# Redesigning a minibinder against Protein C10, edit by edit

The target is Protein C10, from Euteleostomi; the binder is a 79-residue minibinder.

Target sequence: MASASAQSAALSAEQAKVVLAEVIQAFSAPENAVRMDEARDNACNDMGKMLQFVLPVATQIQQEVIKAYGFSCDGEGVLKFARLVKSYEAQDPEIASLSGKLKALFLPPMTLPPHGPASGGSVAASLGLALP

Starting binder sequence: DDDEEIAKIFKRLFNKFFREVLKAARDDEEAIERVVEEFLKILEKQNPKLAEFFRLFLKDEFAKFFIYQVRKELRRRRQ

The predicted pose of the binder on its target:
Amino acid sequence: MASASAQSAALSAEQAKVVLAEVIQAFSAPENAVRMDEARDNACNDMGKMLQFVLPVATQIQQEVIKAYGFSCDGEGVLKFARLVKSYEAQDPEIASLSGKLKALFLPPMTLPPHGPASGGSVAASLGLALP
Amino acid sequence: DDDEEIAKIFKRLFNKFFREVLKAARDDEEAIERVVEEFLKILEKQNPKLAEFFRLFLKDEFAKFFIYQVRKELRRRRQ
């Protein structure tokens, strides 16, 4: 029962919600919040640099969480997790909501106040990711 | 590095399509969706897995970002 590097439908909708919540919470961990803030500062609202600096950090944080649930610790694992979540979004409003929260962490300038914080600020804290 | 090359291509494509949309002065979702799809077709040739992830996970947010930037710039130019 190794993590299927292939087409395994390893998680139920309820399990997917748990994993999504854990991934979202991982972005709030102090070390990860700092990494994301630095990446966003380096990207300077340039979408190309966002892919260069933010996406690798965000996917790495996600990889660290989902590997415990049978996904490979690489881009293929992240892609398979994205496919799994997508398969549930249309029929499960809670998964759609959690997925939206996660997406906002990857591309925060589009869901932030018009300018976002000046460089050097903690973007995660400014986004209201201070947890419940 | 492959990530840097992708970032350069992304930036050039974004700027190209951004200028084209601004020239046409179209900021409706249909026009933006067409632009995003063309962007994804090109990204797919460079990195199919990244393009699929982008299409599945980031496409809607990117389209929102793109249209936001277009509308912001159109307002600036009309002032």

Every structure and every effect on binding below was computed with a structure prediction model; nothing was measured in a lab.

## L58R/F62V

Two positions on the binder's helix 3 changed, L58 to arginine and F62 to valine, and the variant is predicted to bind more weakly than the parent sequence. L58 had rested against target F106 and F62 against target M47. The model gave no reliable placement for the variant, so new contacts can't be read. A likely factor is the charge that R58 brings to a greasy contact, though F62V also trimmed an aromatic ring. The parent stayed as it was.

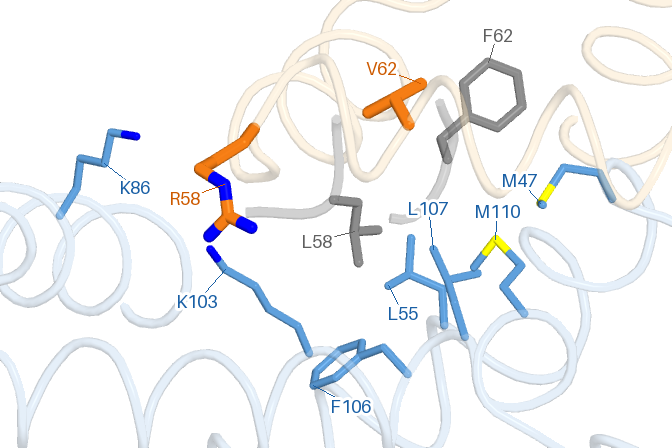
L58R and F62V laid onto the earlier design's pose, with the old side chains gray, the new ones orange and target residues including M47, F106 and L107 blue. Here and below, any dashes link polar atoms that lie close in one sampled model; a bond that most other predictions lack is treated as absent in the text.

## A7P/E52R/L58A

This variant joined a helix 1 edit, A7P, to two on helix 3, E52R and L58A. It is predicted to bind more weakly. In the parent sequence, A7 touched target G48 and Q52, E52 paired with target R83 and lay along L79, and L58 met F106. No trustworthy pose came back. E52R probably hurt, since it sets a positive charge where a negative one had faced R83, but the three edits can't be separated. None was kept.

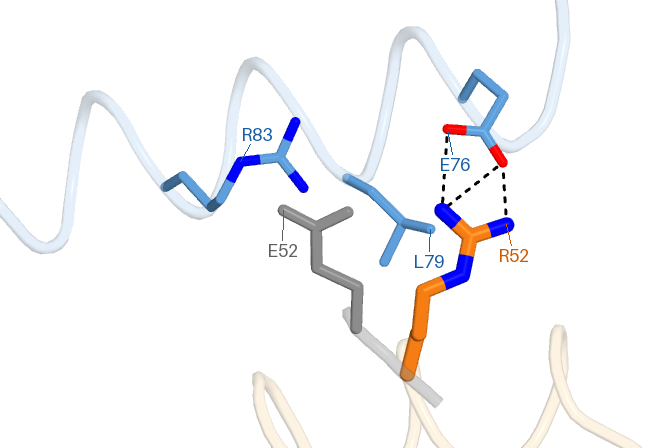
E52R, with target residues E76, L79 and R83.

## F10L/L58E

F10L on helix 1 and L58E on helix 3 gave a variant predicted to bind much more weakly. F10 had covered target M47, G48 and L51, while L58 sat on F106. Again the model could not place the variant dependably. Glutamate's charge is a poor match for F106, which may explain much of the loss; leucine at 10 is still greasy, but smaller and no longer aromatic. The parent sequence carried on unchanged.

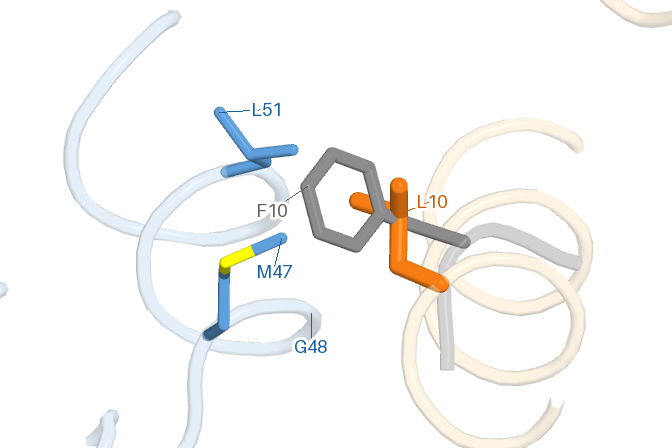
F10L, with target residues M47, G48 and L51.

## K49P/L58P

Both edits put proline into helix 3, and the variant is predicted to bind more weakly. K49 had formed a salt bridge with target E76 and lain against L79; L58 had its usual contact with F106. The variant's pose was too uncertain to interpret. Proline fits badly inside a helix, so the helix itself may have suffered along with the lost side chains. Neither edit was kept.

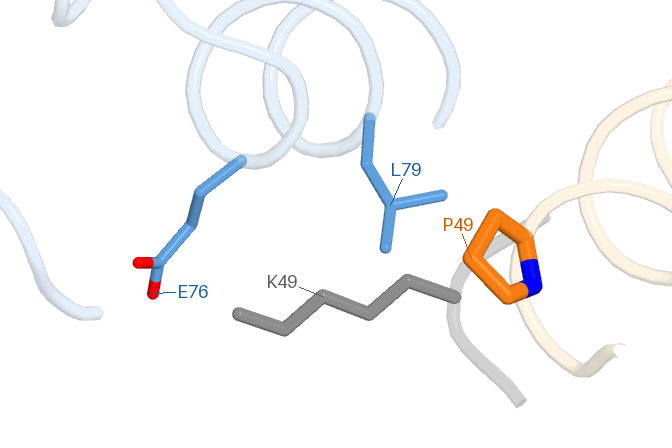
K49P laid onto the earlier design's pose, with target residues E76 and L79.

## E52D/F62D

Here E52 and F62, both on helix 3, became aspartate, and the variant is predicted to bind much more weakly. E52D keeps the negative charge that paired with target R83 but shortens the side chain. F62D replaces a large aromatic ring next to target M47 with a small charged group, the harsher change on chemical grounds. With no dependable pose, that remains an inference. The parent sequence stood.

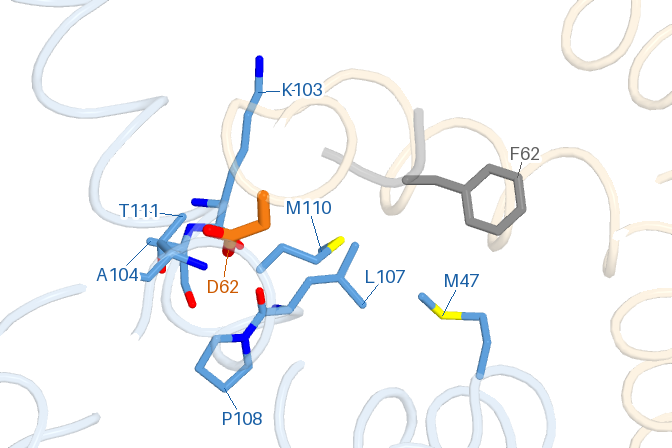
F62D laid onto the earlier design's pose, with target residues including M47, L107 and M110.

## E4Y/A7Q/K49R

With E4Y and A7Q on helix 1 and K49R on helix 3, the variant is predicted to bind about as tightly as the parent sequence. Y4 only grazed target Q52, just as E4 had. Q7 swapped firm contact with G48 and Q52 for light touches on L51, Q52 and P56. R49 kept the salt bridge to E76 but gave up L79. The preserved charge at 49 probably helped hold things level. The parent was not replaced.

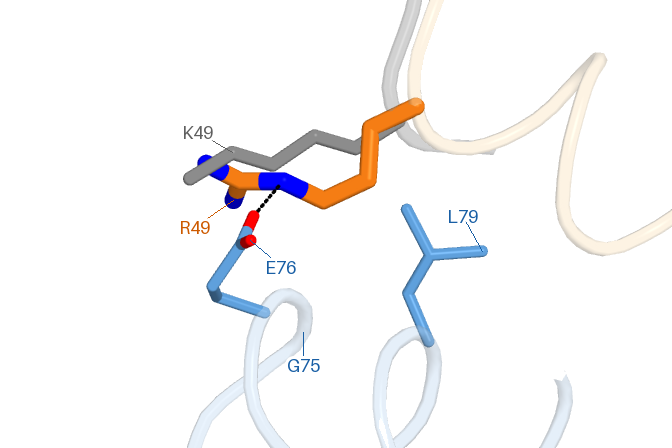
K49R, with target residues G75, E76 and L79.

## F57V/L58I

These neighboring helix 3 edits left predicted binding about the same. V57 held on to target F106 but lost L102 and K103, which the larger phenylalanine had reached. I58 kept F106 and added L55 and L107. The pose also moved, and the binder's F53 lost its contact with A82. One reading is that the greasy gains at 58 offset the losses at 57. The parent sequence remained in place.

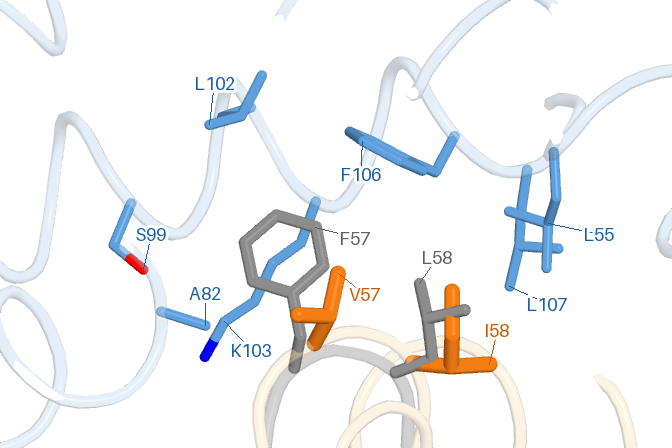
F57V and L58I, with target residues including L55, L102, F106 and L107.

## F54Y/K64R/Y68V

All three edits lie on helix 3, and the variant is predicted to bind more tightly. F54 had made only slight contact with target L51; Y54 settled against L55 and hydrogen-bonded to T59. R64 added a light touch on L112 to the one on M110. Y68 had no lasting partner, whereas V68 met M110, L112 and P113.

The pose shifted too, and K49 lost its salt bridge with E76, so that pairing was evidently not essential. The new contacts at 54 and 68 plausibly drove the gain, but their shares are unknown. All three edits were carried into the parent sequence.

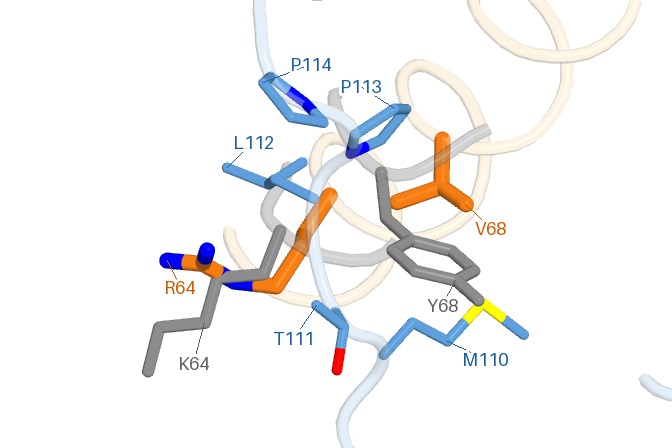
Y68V and K64R, with target residues M110 to P114.

## D3E/F57M

D3E on helix 1 and F57M on helix 3 were tested on the updated parent, and the variant is predicted to bind more weakly. E3 did gain contact with target Q52 and P56. M57, however, kept L102 while losing K103 and F106, picking up A82 instead. The pose shifted and Y54 lost its hydrogen bond to T59. Losing the aromatic ring at 57 may have cost binding, though the edits were not isolated. Neither was kept.

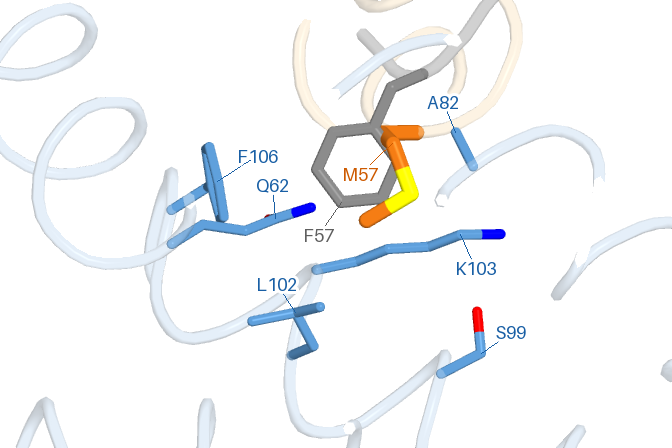
F57M, with target residues including A82, L102, K103 and F106.

## F53Y/Y54I

This pair of helix 3 edits is predicted to make the binder hold more weakly. Y53 still met target V78, L79 and F106 but lost A82. I54 dropped both the contact with L55 and the hydrogen bond to T59, leaving only a faint touch on L51. Isoleucine's side chain cannot hydrogen-bond, which fits that second loss. New contacts from F10 and F62 to M47 did not make up the difference. The parent sequence was retained.

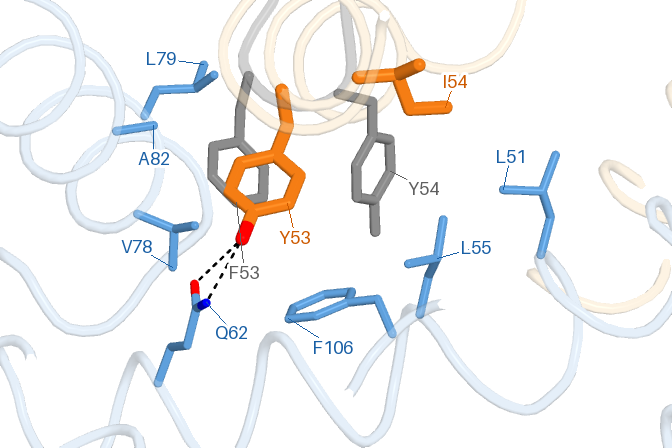
F53Y and Y54I, with target residues including L55, V78, L79, A82 and F106.

## Y54I/F57Q

Y54I returned, now beside F57Q on the same helix, and the variant is predicted to bind more weakly. I54 had no lasting contact with the target. Q57 lost L102, K103 and F106 and touched only A82. A polar glutamine is a weaker match than phenylalanine for a patch containing L102 and F106, so both edits may have contributed. The pose shifted as well. The parent sequence was unchanged.

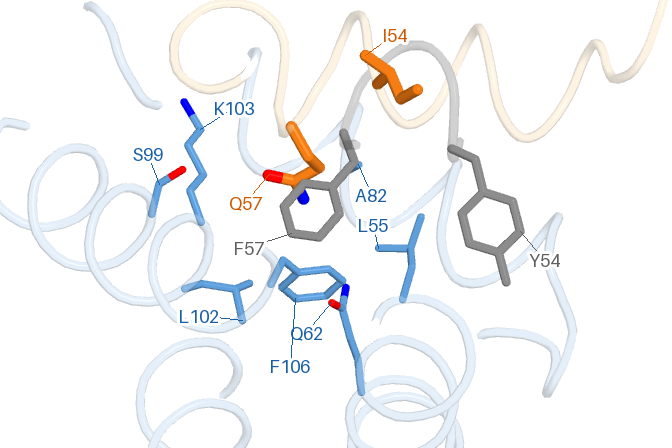
F57Q and Y54I, with target residues including L55, A82, L102 and F106.

## Y54N/E61I

Y54N and E61I, again on helix 3, gave a variant predicted to bind more weakly. N54 lost target L55 and T59 and found no steady replacement. I61, by contrast, kept K103 and L107 and added F106. That makes the smaller side chain at 54 the likelier weak point, although the pose shifted and A7 and K49 lost contacts too. Neither edit went forward.

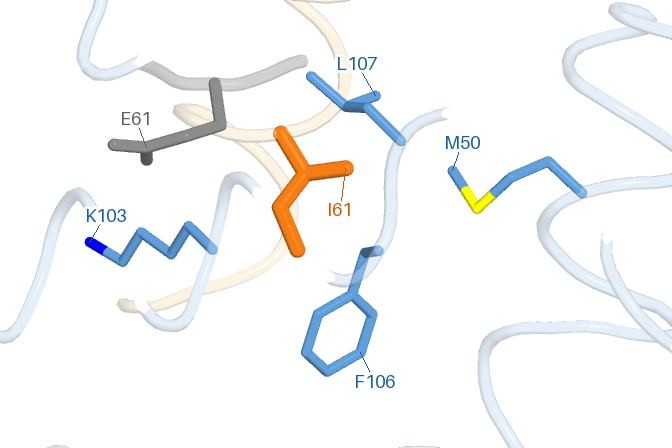
E61I, with target residues M50, K103, F106 and L107.

## F10M/L56I

F10M on helix 1 and L56I on helix 3 produced a variant predicted to bind more tightly. M10 exchanged the parent's contact with target L51 for one with L55. I56 stayed on A82 and R83 but lost K86. Both swaps keep the side chains greasy, yet the contact list shows no clear net gain, so the reason for the improvement stays open. Both edits joined the parent sequence.

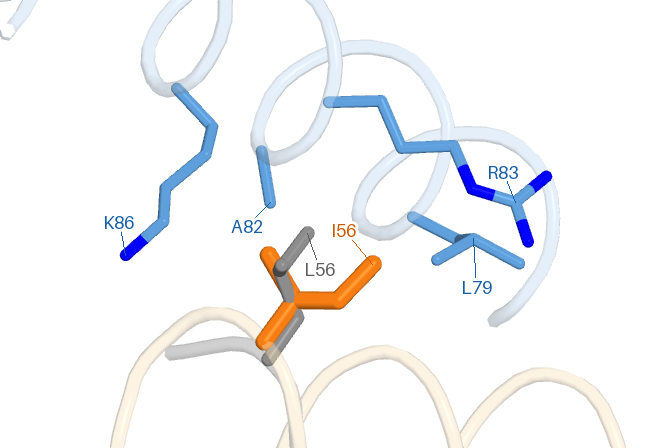
L56I, with target residues L79, A82, R83 and K86.

## K49S/L50W

These adjacent helix 3 edits gave a variant predicted to bind far more tightly. S49 kept the contacts K49 had with target G75 and E76. L50 had only brushed T59 and G75; W50 lay firmly against T59, D74, G75 and V78.

Elsewhere, D3 gained a hydrogen bond to Q60, while Y54 lost its own to T59. The large aromatic surface of W50 is the most plausible source of the gain, though K49S was never separated from it. Both edits were carried forward.

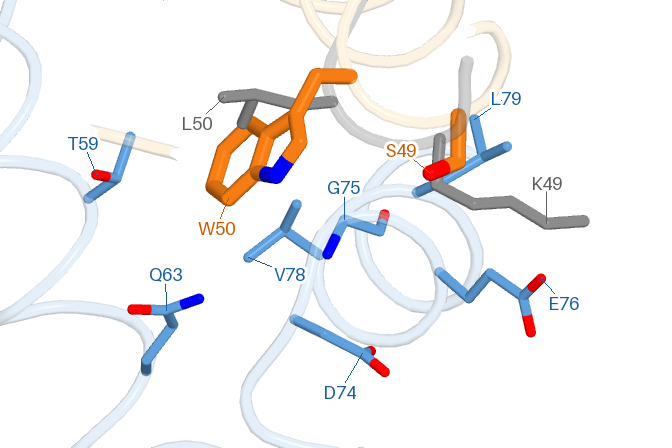
L50W and K49S, with target residues including T59, D74, G75, E76 and V78.

## A7G/K11A/F65N

Two helix 1 edits, A7G and K11A, were combined with F65N on helix 3, and predicted binding came out about the same. G7 kept only light contact with target L51, Q52 and P56, while A11 still met G48 and Q52. N65 lost L107, but held M47 and M110, reached P109, and its side chain hydrogen-bonded to the backbone of P108 and M110. Those polar contacts may have paid for the lost ring. The parent sequence stayed.

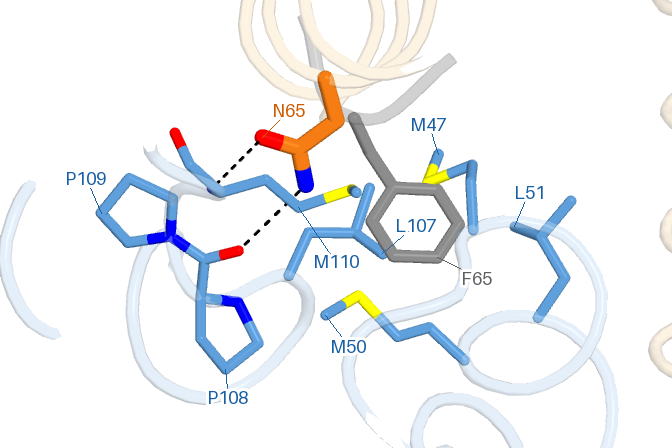
F65N, with target residues including M47, L107, P108, P109 and M110.

## F14Y/F53A

F14Y on helix 1 and F53A on helix 3 made a variant predicted to bind more weakly. Y14 kept all of F14's contacts, with target M47, G48 and L51. A53 held V78 and L79 but no longer reached T59 or A82. The small alanine is therefore the likelier cause, though E61 also lost L107. The parent sequence was kept.

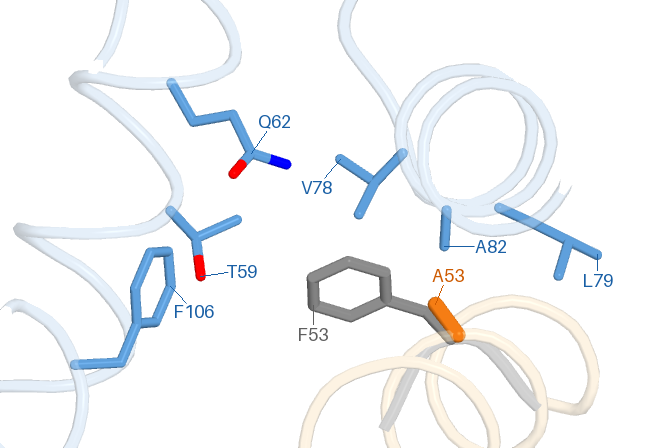
F53A, with target residues including T59, V78, L79 and A82.

## D1S/F53W/R75E

D1S near the start of the chain, F53W on helix 3 and R75E farther along that helix gave a variant predicted to bind more weakly. Positions 1 and 75 had no steady target contact before or after. W53 kept target T59, V78 and L79 and gained F106, but lost A82. Suspicion falls on tryptophan's extra bulk, which may suit this spot poorly; Y54 also lost L55. No edit was adopted.

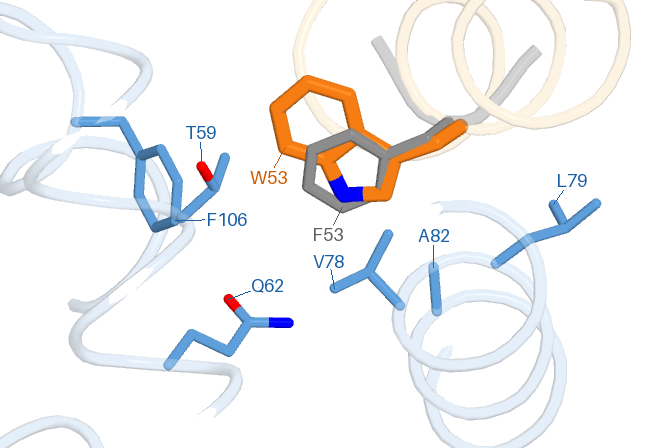
F53W, with target residues including T59, V78, L79, A82 and F106.

## S49A/F57M/E61R

Three helix 3 edits left predicted binding about the same. A49 kept S49's contacts with target G75 and E76. M57 this time held all of F57's partners: L102, K103 and F106. R61 stayed on K103 and L107 and extended to A104 and P109. Arginine's longer reach may have balanced the awkwardness of placing a positive charge beside K103. The parent sequence was not replaced.

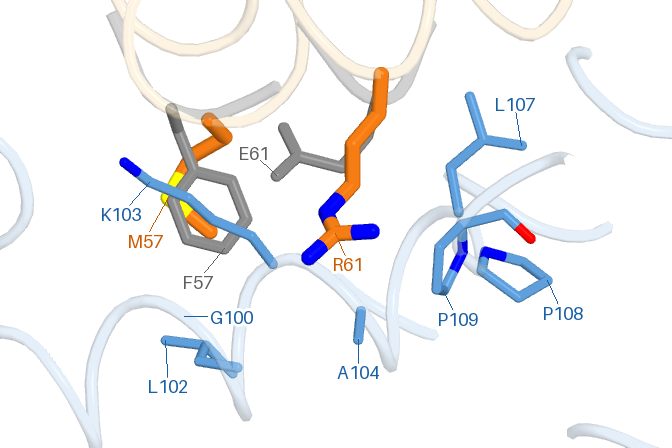
F57M and E61R, with target residues including L102, K103, A104, L107 and P109.

## F14Y/F65N

F14Y on helix 1 was paired with F65N on helix 3, and predicted binding was about the same. Y14 again matched F14's contacts with target M47, G48 and L51. N65 kept M47 and M110, lost L107, and its side chain hydrogen-bonded to the backbone of P108. That bond may have offset the smaller greasy surface, even as F53, Y54 and Q69 each lost a contact. The parent sequence stood.

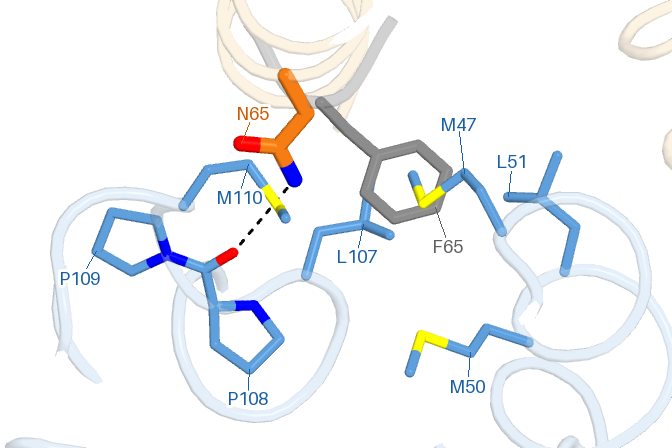
F65N, with target residues including M47, L107, P108 and M110.

## The final design

The best design is the parent sequence as it stood after K49S/L50W. It carries F10M, K49S, L50W, F54Y, L56I, K64R and Y68V, and is predicted to bind far more tightly than the starting design.

Final binder sequence: DDDEEIAKIMKRLFNKFFREVLKAARDDEEAIERVVEEFLKILEKQNPSWAEFYRIFLKDEFARFFIVQVRKELRRRRQ

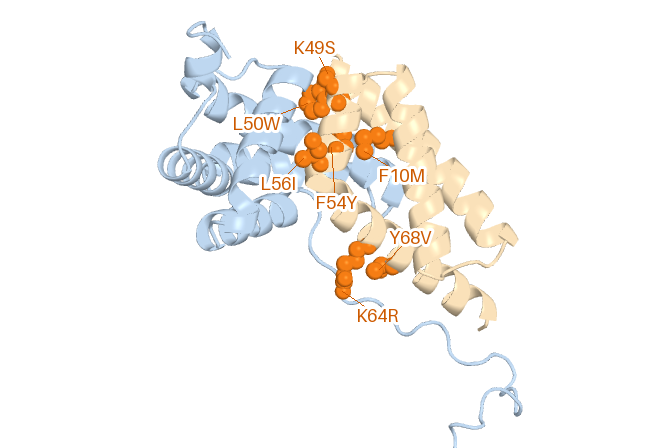
The whole final complex, with the target pale blue, the binder pale orange and the side chains that differ from the start shown as orange spheres.

## What this target wants from a binder

The predictions favor a mostly greasy, aromatic-rich face on helix 3, supported by helix 1.

Position 50 stands out. A large aromatic there covers target T59, D74, G75 and V78, and W50 arrived with the biggest predicted gain, though alongside K49S. Next to it, position 49 is forgiving: lysine, arginine, serine and alanine all appeared in well-ranked designs, and the salt bridge to E76 proved dispensable. Proline there came with a loss.

Position 53 favors phenylalanine. Tyrosine, alanine and tryptophan each came with weaker predicted binding, always alongside other edits, and each lost contact with A82. Position 54 favors tyrosine against L55; isoleucine and asparagine both lost that contact. Its hydrogen bond to T59 looks optional, since the best design lacks it.

Position 58 wants a greasy side chain near F106. Isoleucine was tolerated, while variants with arginine, glutamate, alanine or proline all fared worse. Position 57 is best kept greasy: valine and methionine could each hold level in some combinations, but glutamine came with a loss. At position 62, keep phenylalanine; valine and especially aspartate accompanied losses.

Some sites offer freedom. Position 65 accepts phenylalanine or an asparagine that hydrogen-bonds to the target's backbone near P108. Position 14 appears to accept tyrosine in place of phenylalanine, and position 61 tolerated arginine. At position 10, methionine was part of an improvement. Glutamate at 52 is the safer choice, as both variants that changed it did worse.

Above all, avoid charges at 58 and 62 and prolines within the helices. Because most edits were tested in groups, these are leanings to test one at a time, not settled rules.